The starting design is a nanobody (VHH) directed at a DNA-binding helix-turn-helix protein from Aneurinibacillus aneurinilyticus. All structures and outcomes described here are computed predictions, untested by experiment.

Target sequence: MIPLIGKRIRGLRERKNWSQKELESRSGVPQTTISRLENDNSKNGASLNHLQKLADAFGITLNQLLEDEEEPKIA

Starting design: EVQLVESGGGLVQPGGSLRLSCAASGRVGFPTTVGWYRQAPGKGRELVAGIRVLRGSTGYADSVKGRFTISRDNAKNTLYLQMNSLRPEDTAVYYCAFSGYSVRNGYVYRSDYWGQGTLVTVSS

Backbone model:
Amino acid sequence: MIPLIGKRIRGLRERKNWSQKELESRSGVPQTTISRLENDNSKNGASLNHLQKLADAFGITLNQLLEDEEEPKIA
Amino acid sequence: EVQLVESGGGLVQPGGSLRLSCAASGRVGFPTTVGWYRQAPGKGRELVAGIRVLRGSTGYADSVKGRFTISRDNAKNTLYLQMNSLRPEDTAVYYCAFSGYSVRNGYVYRSDYWGQGTLVTVSS
């Protein structure tokens, strides 16, 4: 299962028409970390500090970044 | 840590009504979704109704739209599912779930909490 936060980050970045390198430049989070967050399903969680920097770059709060991108799945 | 206790299940005839309750204790750090799921015999668990915590918006499975209503009493920390016009295919174990993110040692983790389930049987 793809982590919801990774899908959220990718969606926000793509809506701004930013590459991962552009997001690195705006946030200060390394591109390799952004790629891992977007693509890897890690049980170790995500750094709070990196998530805050990404939220700042997107111009949203951390709570808004953590909000589910999709509506609750309806079978 | 969140603990969830469902109640209100039972045996009811087709066309009848039931109201499920889910009492919650504790909190998750960044809640995202609260909702009801069900699992019929021999089938997977499916979402029935949910509330997005930040936006307050609701969502329903197509099979229950117009018949079921999800609501939340924040003062009592309780989630409800009003089930009307019940059908035999609504027979299932119903679970409440609270989903969100927890923070430990500077890292953010997905956290989902489930109740024990309450059985709803719709039969003549």

Numbering is sequential along each chain and follows no antibody scheme. The binder's CDR3 runs along target residues 44–48, with backbone hydrogen bonds from Gly106 to target Leu48 and from Val108 to target Ala46. Binder Phe30 and Tyr101 meet target Leu66, while binder Arg52, Arg55 and Arg110 form salt bridges with the target's Glu67 or Asp68. Framework Leu47 rests against the target's tail, Pro72 to Ile74. Each variant is compared with the reference, the best design up to that point.

## Variant 1: Y101Q

Tyr101, in CDR3, lies against target Leu66. With Y101Q engineered into the binder, the target is predicted to find it a far looser partner. No reliable binding arrangement emerges, perhaps because glutamine cannot cover the leucine as an aromatic ring does.

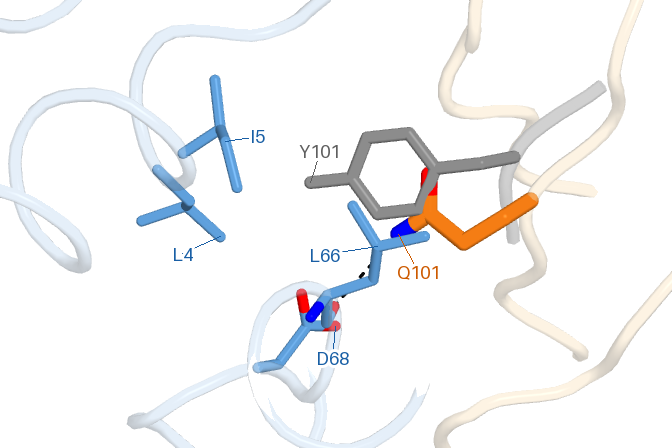
Y101Q near target Leu4, Ile5, Leu66 and Asp68, with the old side chain gray, the new one orange and target residues blue. Each close-up shows one of several predicted models, with close polar atoms joined by dashes; the discussion ignores those that don't recur across predictions.

## Variant 2: L54N, R55Q, Y101R, Y107L

In CDR2, Leu54 touches target Gln64 and Glu67, and Arg55 pairs with that glutamate. In CDR3, Tyr101 contacts target Leu66, and Tyr107 covers target Ala46 and Ser47. Together, the changes greatly weaken predicted binding. The complex is again too uncertain to interpret, although losing Tyr101 could be explanation enough.

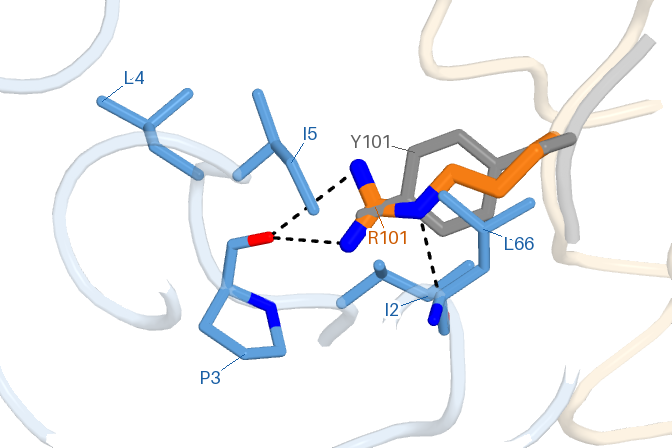
Y101R near target Ile2, Leu4, Ile5 and Leu66.

## Variant 3: G50H, S99R, G106A

Gly50, in CDR2, only grazes target Pro72. In CDR3, Ser99 has no stable partner and Gly106 bonds to the backbone of target Leu48. Following these changes, the target is expected to be bound better, and this variant becomes the reference.

His50 hydrogen-bonds to target Glu71 and rests against Pro72, and binder Arg52 gains a salt bridge to the same glutamate. Arg99 finds no lasting contact, and Ala106 keeps the backbone bond. A firmer hold on the tail is a plausible cause, though no change is tested alone here.

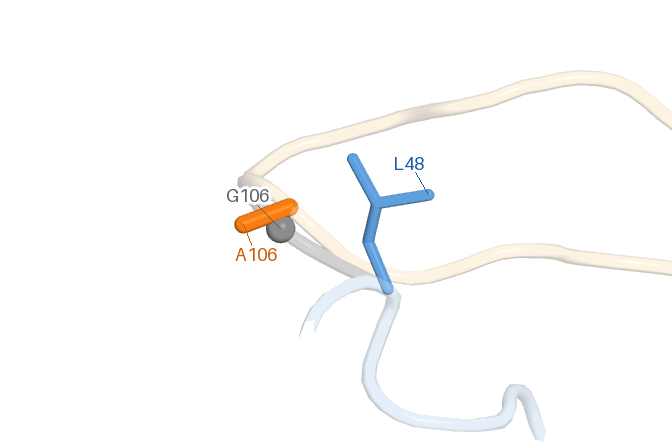
G106A beside target Leu48.

## Variant 4: F30L, R52K, Y109W, D112S

Phe30, in CDR1, now only brushes target Asn63, while Arg52 engages target Glu67, Asp68 and Glu71. Tyr109 covers target Asn44 and Gly45, and Asp112 has no steady partner. In the modelled complex, this variant binds far less favorably than the reference.

Lys52 loses the salt bridges, Leu30 scarcely reaches target Leu66, Trp109 extends to target Lys43, and Ser112 stays unengaged. The lost charge pairs may contribute, but the effects cannot be separated.

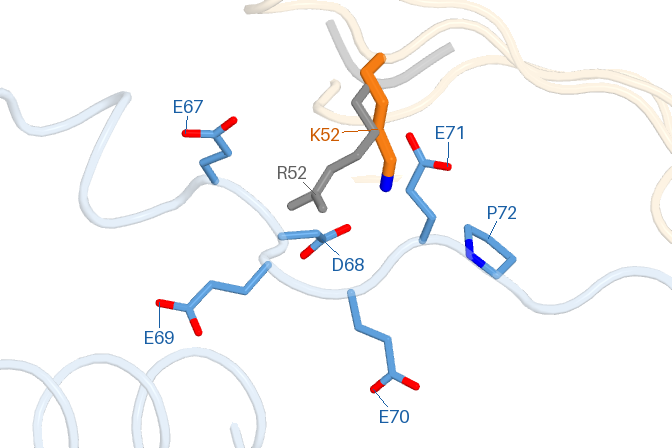
R52K beside the target stretch from Glu67 to Pro72.

## Variant 5: T32H

Thr32, in CDR1, hydrogen-bonds to target Asp68. It is changed to histidine, and what follows for predicted binding is severe impairment. His32 leans against target Glu67 and Asp68 without that bond, and binder Thr33 and His50 lose their bonds to target Asp68 and Glu71. The ring may disturb the surrounding polar network.

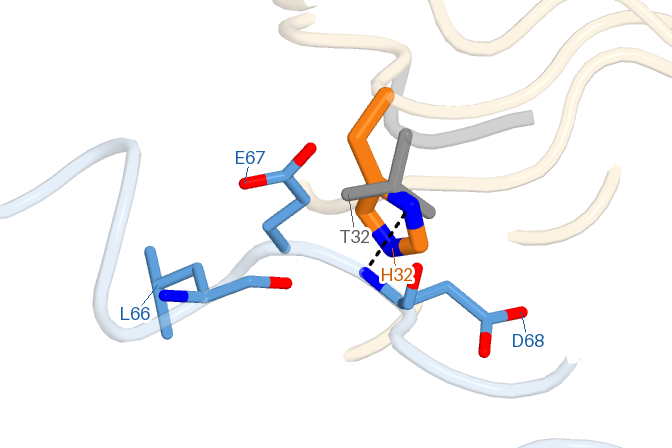
T32H near target Leu66, Glu67 and Asp68.

## Variant 6: F30Q, Y107N, D112L

Phe30 lightly touches target Asn63, Tyr107 spans target Ala46 and Ser47, and Asp112 is unengaged. Versus the reference, this variant is predicted to be much the weaker binder. Gln30 has no stable contact, Asn107 keeps only target Ala46, and Leu112 just reaches target Met1. Trading aromatic rings for small amides probably sacrifices buried surface.

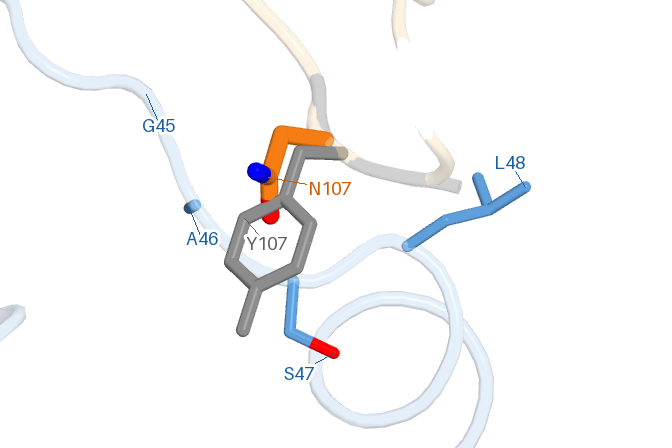
Y107N along target Gly45, Ala46, Ser47 and Leu48.

## Variant 7: R99Y

Arg99 makes no persistent contact with the target. With R99Y, the target is expected to find the binder a looser partner, even though Tyr99 gains contact with target Met1. The contacts do not explain this, but a positive charge may be useful near the acidic tail.

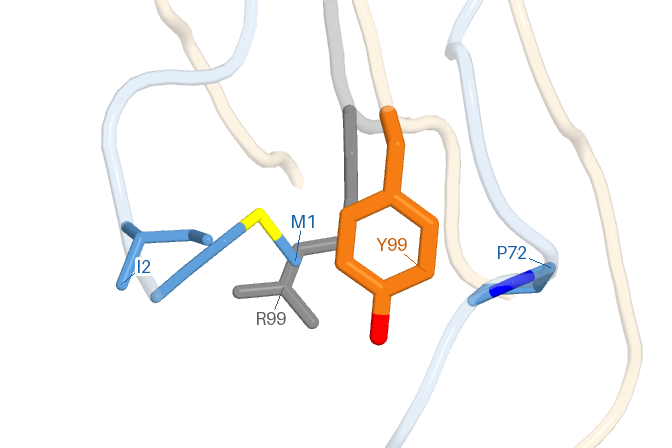
R99Y near target Met1, Ile2 and Pro72.

## Variant 8: S102N

Ser102, in CDR3, has no steady partner on the target. S102N strengthens predicted binding and is carried forward into a new reference.

Asn102 is likewise unengaged, so any effect is presumably indirect, perhaps through loop shape. Binder Phe30 regains target Leu62, and framework Tyr37 and Arg45 close against target Ile74, while Arg52 gives up its salt bridge to target Glu67.

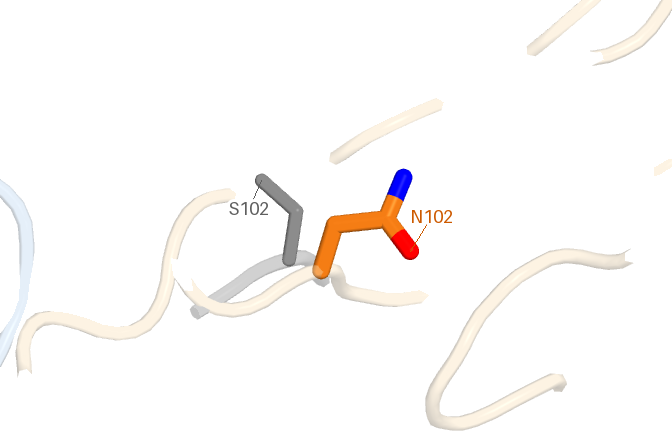
S102N, with no target residue close enough to be drawn.

## Variant 9: T32I

Thr32 both touches and hydrogen-bonds to target Asp68. Following T32I, the target is predicted to be bound far worse than by the reference. Ile32 contacts target Leu66, Glu67 and Asp68 but has no hydroxyl to offer, and binder Leu54 loses target Asn63 and Glu67. In these surroundings, the added nonpolar contact apparently fails to compensate.

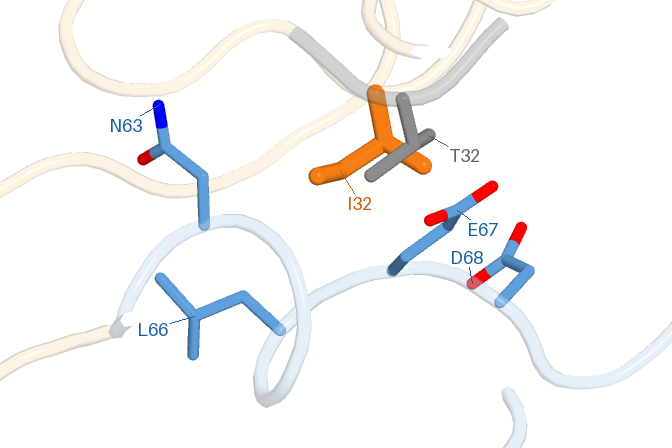
T32I near target Asn63, Leu66, Glu67 and Asp68.

## Variant 10: H50G, L54G, A106G

His50 rests against target Glu71, Leu54 covers target Asn63, Gln64 and Glu67, and Ala106 bonds to the backbone of target Leu48. In the computed complex, the variant with glycine at these positions binds much less favorably.

Gly106 keeps the backbone bond, but Gly50 only skims target Pro72 and Gly54 has no stable contact. The binder shifts, and its Phe30 leaves target Leu62, Asn63 and Leu66. Stripping the CDR2 side chains probably removes support for the original position.

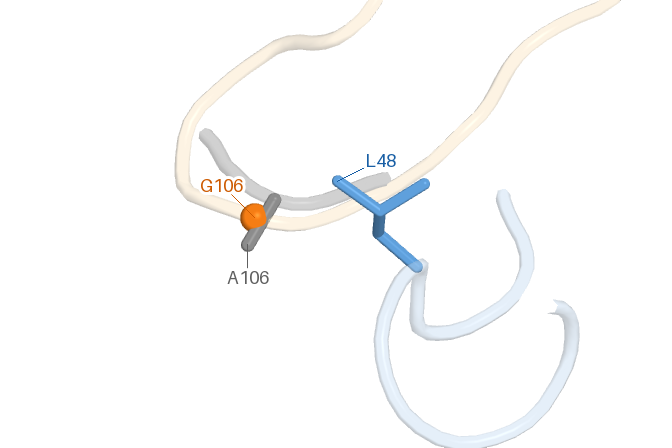
A106G beside target Leu48.

## Variant 11: G29D, T32I, R52K, A106G

Gly29, in CDR1, is unengaged. Thr32 bonds to target Asp68, Arg52 to that residue's backbone, and Ala106 to the backbone of target Leu48. The predicted result of these changes is enhanced binding, and all are kept in the new reference.

Ile32 lies against target Leu66 and Glu67, Asp29 and Lys52 have no steady partners, and Gly106 retains its bond. Binder Arg55 no longer sits close to the like charge of target Arg8, but that relief also came with T32I alone, which fared badly. The benefit therefore seems to depend on the accompanying changes, in a way the contacts leave unexplained.

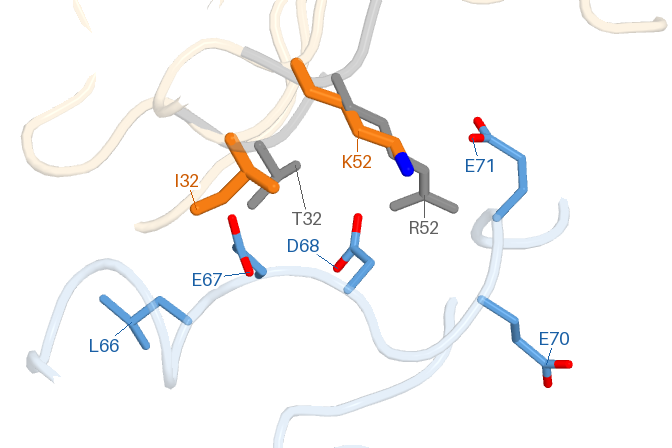
T32I and R52K near target Leu66, Glu67, Asp68 and Glu71.

## Variant 12: Y101F

Tyr101 still lies against target Leu66. Versus the reference, the Y101F variant is predicted to be a far weaker binder. Phe101 retains that contact and adds target Ile5, yet the framework loses its hold on target Glu71 and Ile74. A ring alone seems insufficient, although the local contacts do not show why the hydroxyl matters.

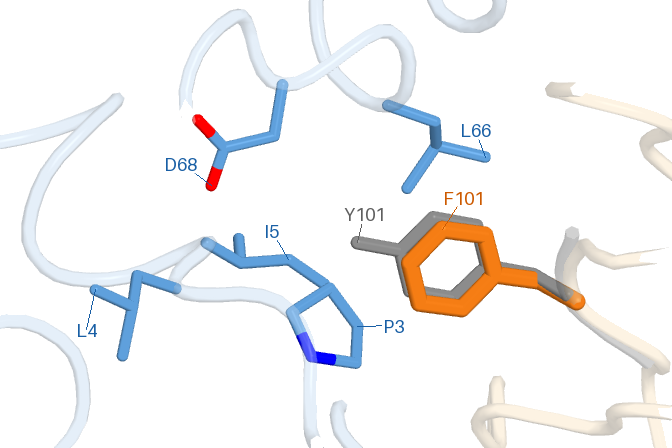
Y101F near target Leu4, Ile5, Leu66 and Asp68.

## Variant 13: G106Y, Y109K, R110E

Gly106 bonds to target Leu48, Tyr109 covers target Asn44 and Gly45, and Arg110 pairs with target Asp68. With these changes built in, the target is expected to find the binder a much looser partner.

Tyr106 preserves the backbone bond, but Lys109 keeps only target Asn44 and Glu110 has no stable partner. The binder shifts and its framework releases target Ile74. Replacing a salt bridge with a like charge is a likely contributor.

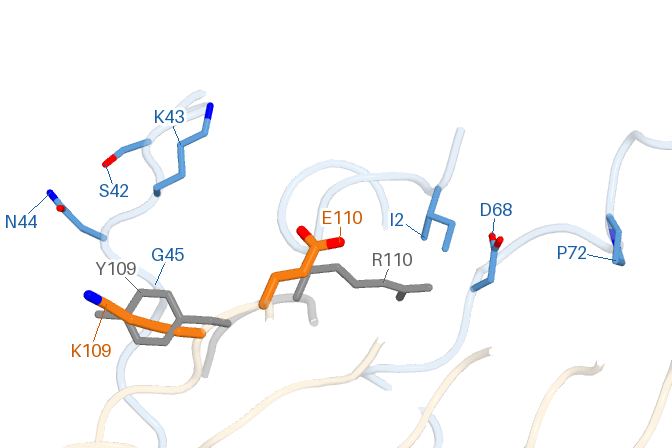
Y109K and R110E near target Asn44, Gly45 and Asp68.

## Variant 14: H50G

His50 hydrogen-bonds to target Glu71. H50G weakens predicted binding. Gly50 makes no lasting contact, the binder shifts, and its Tyr37 and Arg45 lose target Ile74. Made alone, this change supports the inference that the histidine helps position the tail.

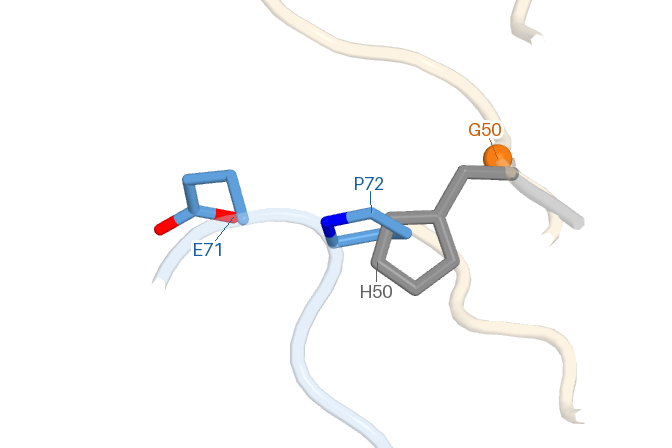
H50G near target Glu71 and Pro72.

## Variant 15: G106W, Y109M, R110P, D112H

Gly106 bonds to target Leu48, Tyr109 covers target Asn44 and Gly45, Arg110 pairs with target Asp68, and Asp112 is unengaged. Following these changes, the target is predicted to be bound worse than by the reference.

Trp106 and Met109 preserve the old contacts, and His112 bonds to the backbone of target Met1. Pro110 cannot form the salt bridge, but binder Arg99 takes over target Asp68, which may cushion the loss.

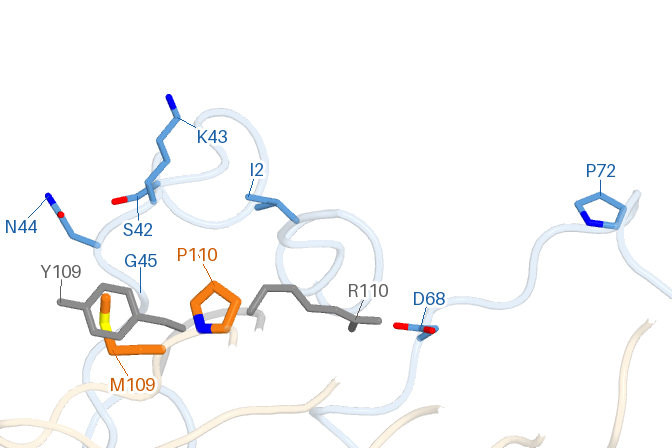
Y109M and R110P near target Asn44, Gly45 and Asp68.

## Variant 16: V28T

Val28, in CDR1, has no steady contact with the target. In the modelled complex, the V28T variant binds far less favorably. Thr28 is also unengaged, yet binder Leu47 and His50 lose target Glu71. An effect on loop shape is possible, but no direct contact accounts for the result.

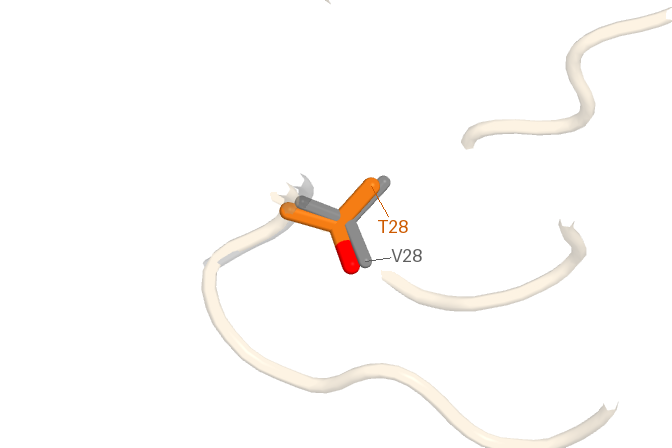
V28T, with no target residue near enough to be shown.

## The final design

The best design overall is variant 11, which differs from the start by G29D, T32I, G50H, R52K, S99R and S102N. Its predicted binding is far better than the start's, and its interface is modelled with confidence.

Final design: EVQLVESGGGLVQPGGSLRLSCAASGRVDFPITVGWYRQAPGKGRELVAHIKVLRGSTGYADSVKGRFTISRDNAKNTLYLQMNSLRPEDTAVYYCAFRGYNVRNGYVYRSDYWGQGTLVTVSS

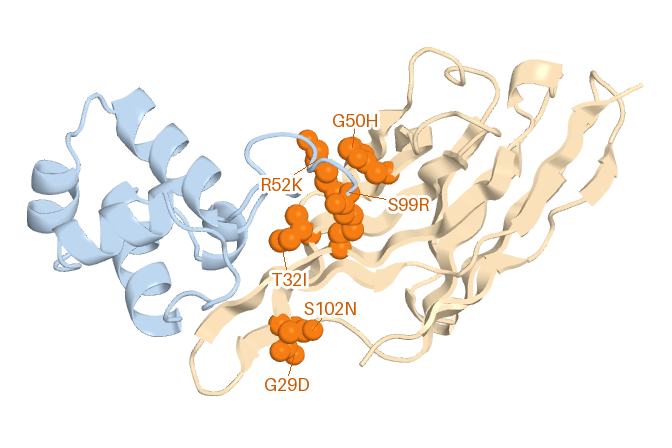
The final complex, with the target pale blue, the binder pale orange and the side chains that differ from the start as orange spheres.

## What the target wants

The predictions favor a CDR3 whose backbone pairs with target Ala46 and Leu48 through positions 106 and 108. The bond at 106 survives every side chain tried, while Val108 meets target Leu48 and Leu51, and tyrosines at 107 and 109 cover the adjoining loop. The target's surface from Leu62 to Leu66 suits bulky, mostly nonpolar partners: binder Phe30, Leu54 and specifically tyrosine at 101. Ile32 fits here only alongside its companion changes.

The target's acidic residues favor positive charges and hydrogen-bond donors, with binder Arg55 facing Glu67, Arg110 facing Asp68, and His50 and Tyr37 facing Glu71. Binder Arg99 meets target Pro72, and framework Tyr37, Arg45 and Trp114 surround target Ile74. Away from the contact surface, Val28 and Asn102 are preferred.

The predictions argue against replacing Tyr101, reducing position 50 to glycine, or swapping Thr32 alone for histidine or isoleucine. Less certainly, since these changes came in groups, they also disfavor small side chains at 54, amides at 30 and 107, and loss of the positive charge at 110.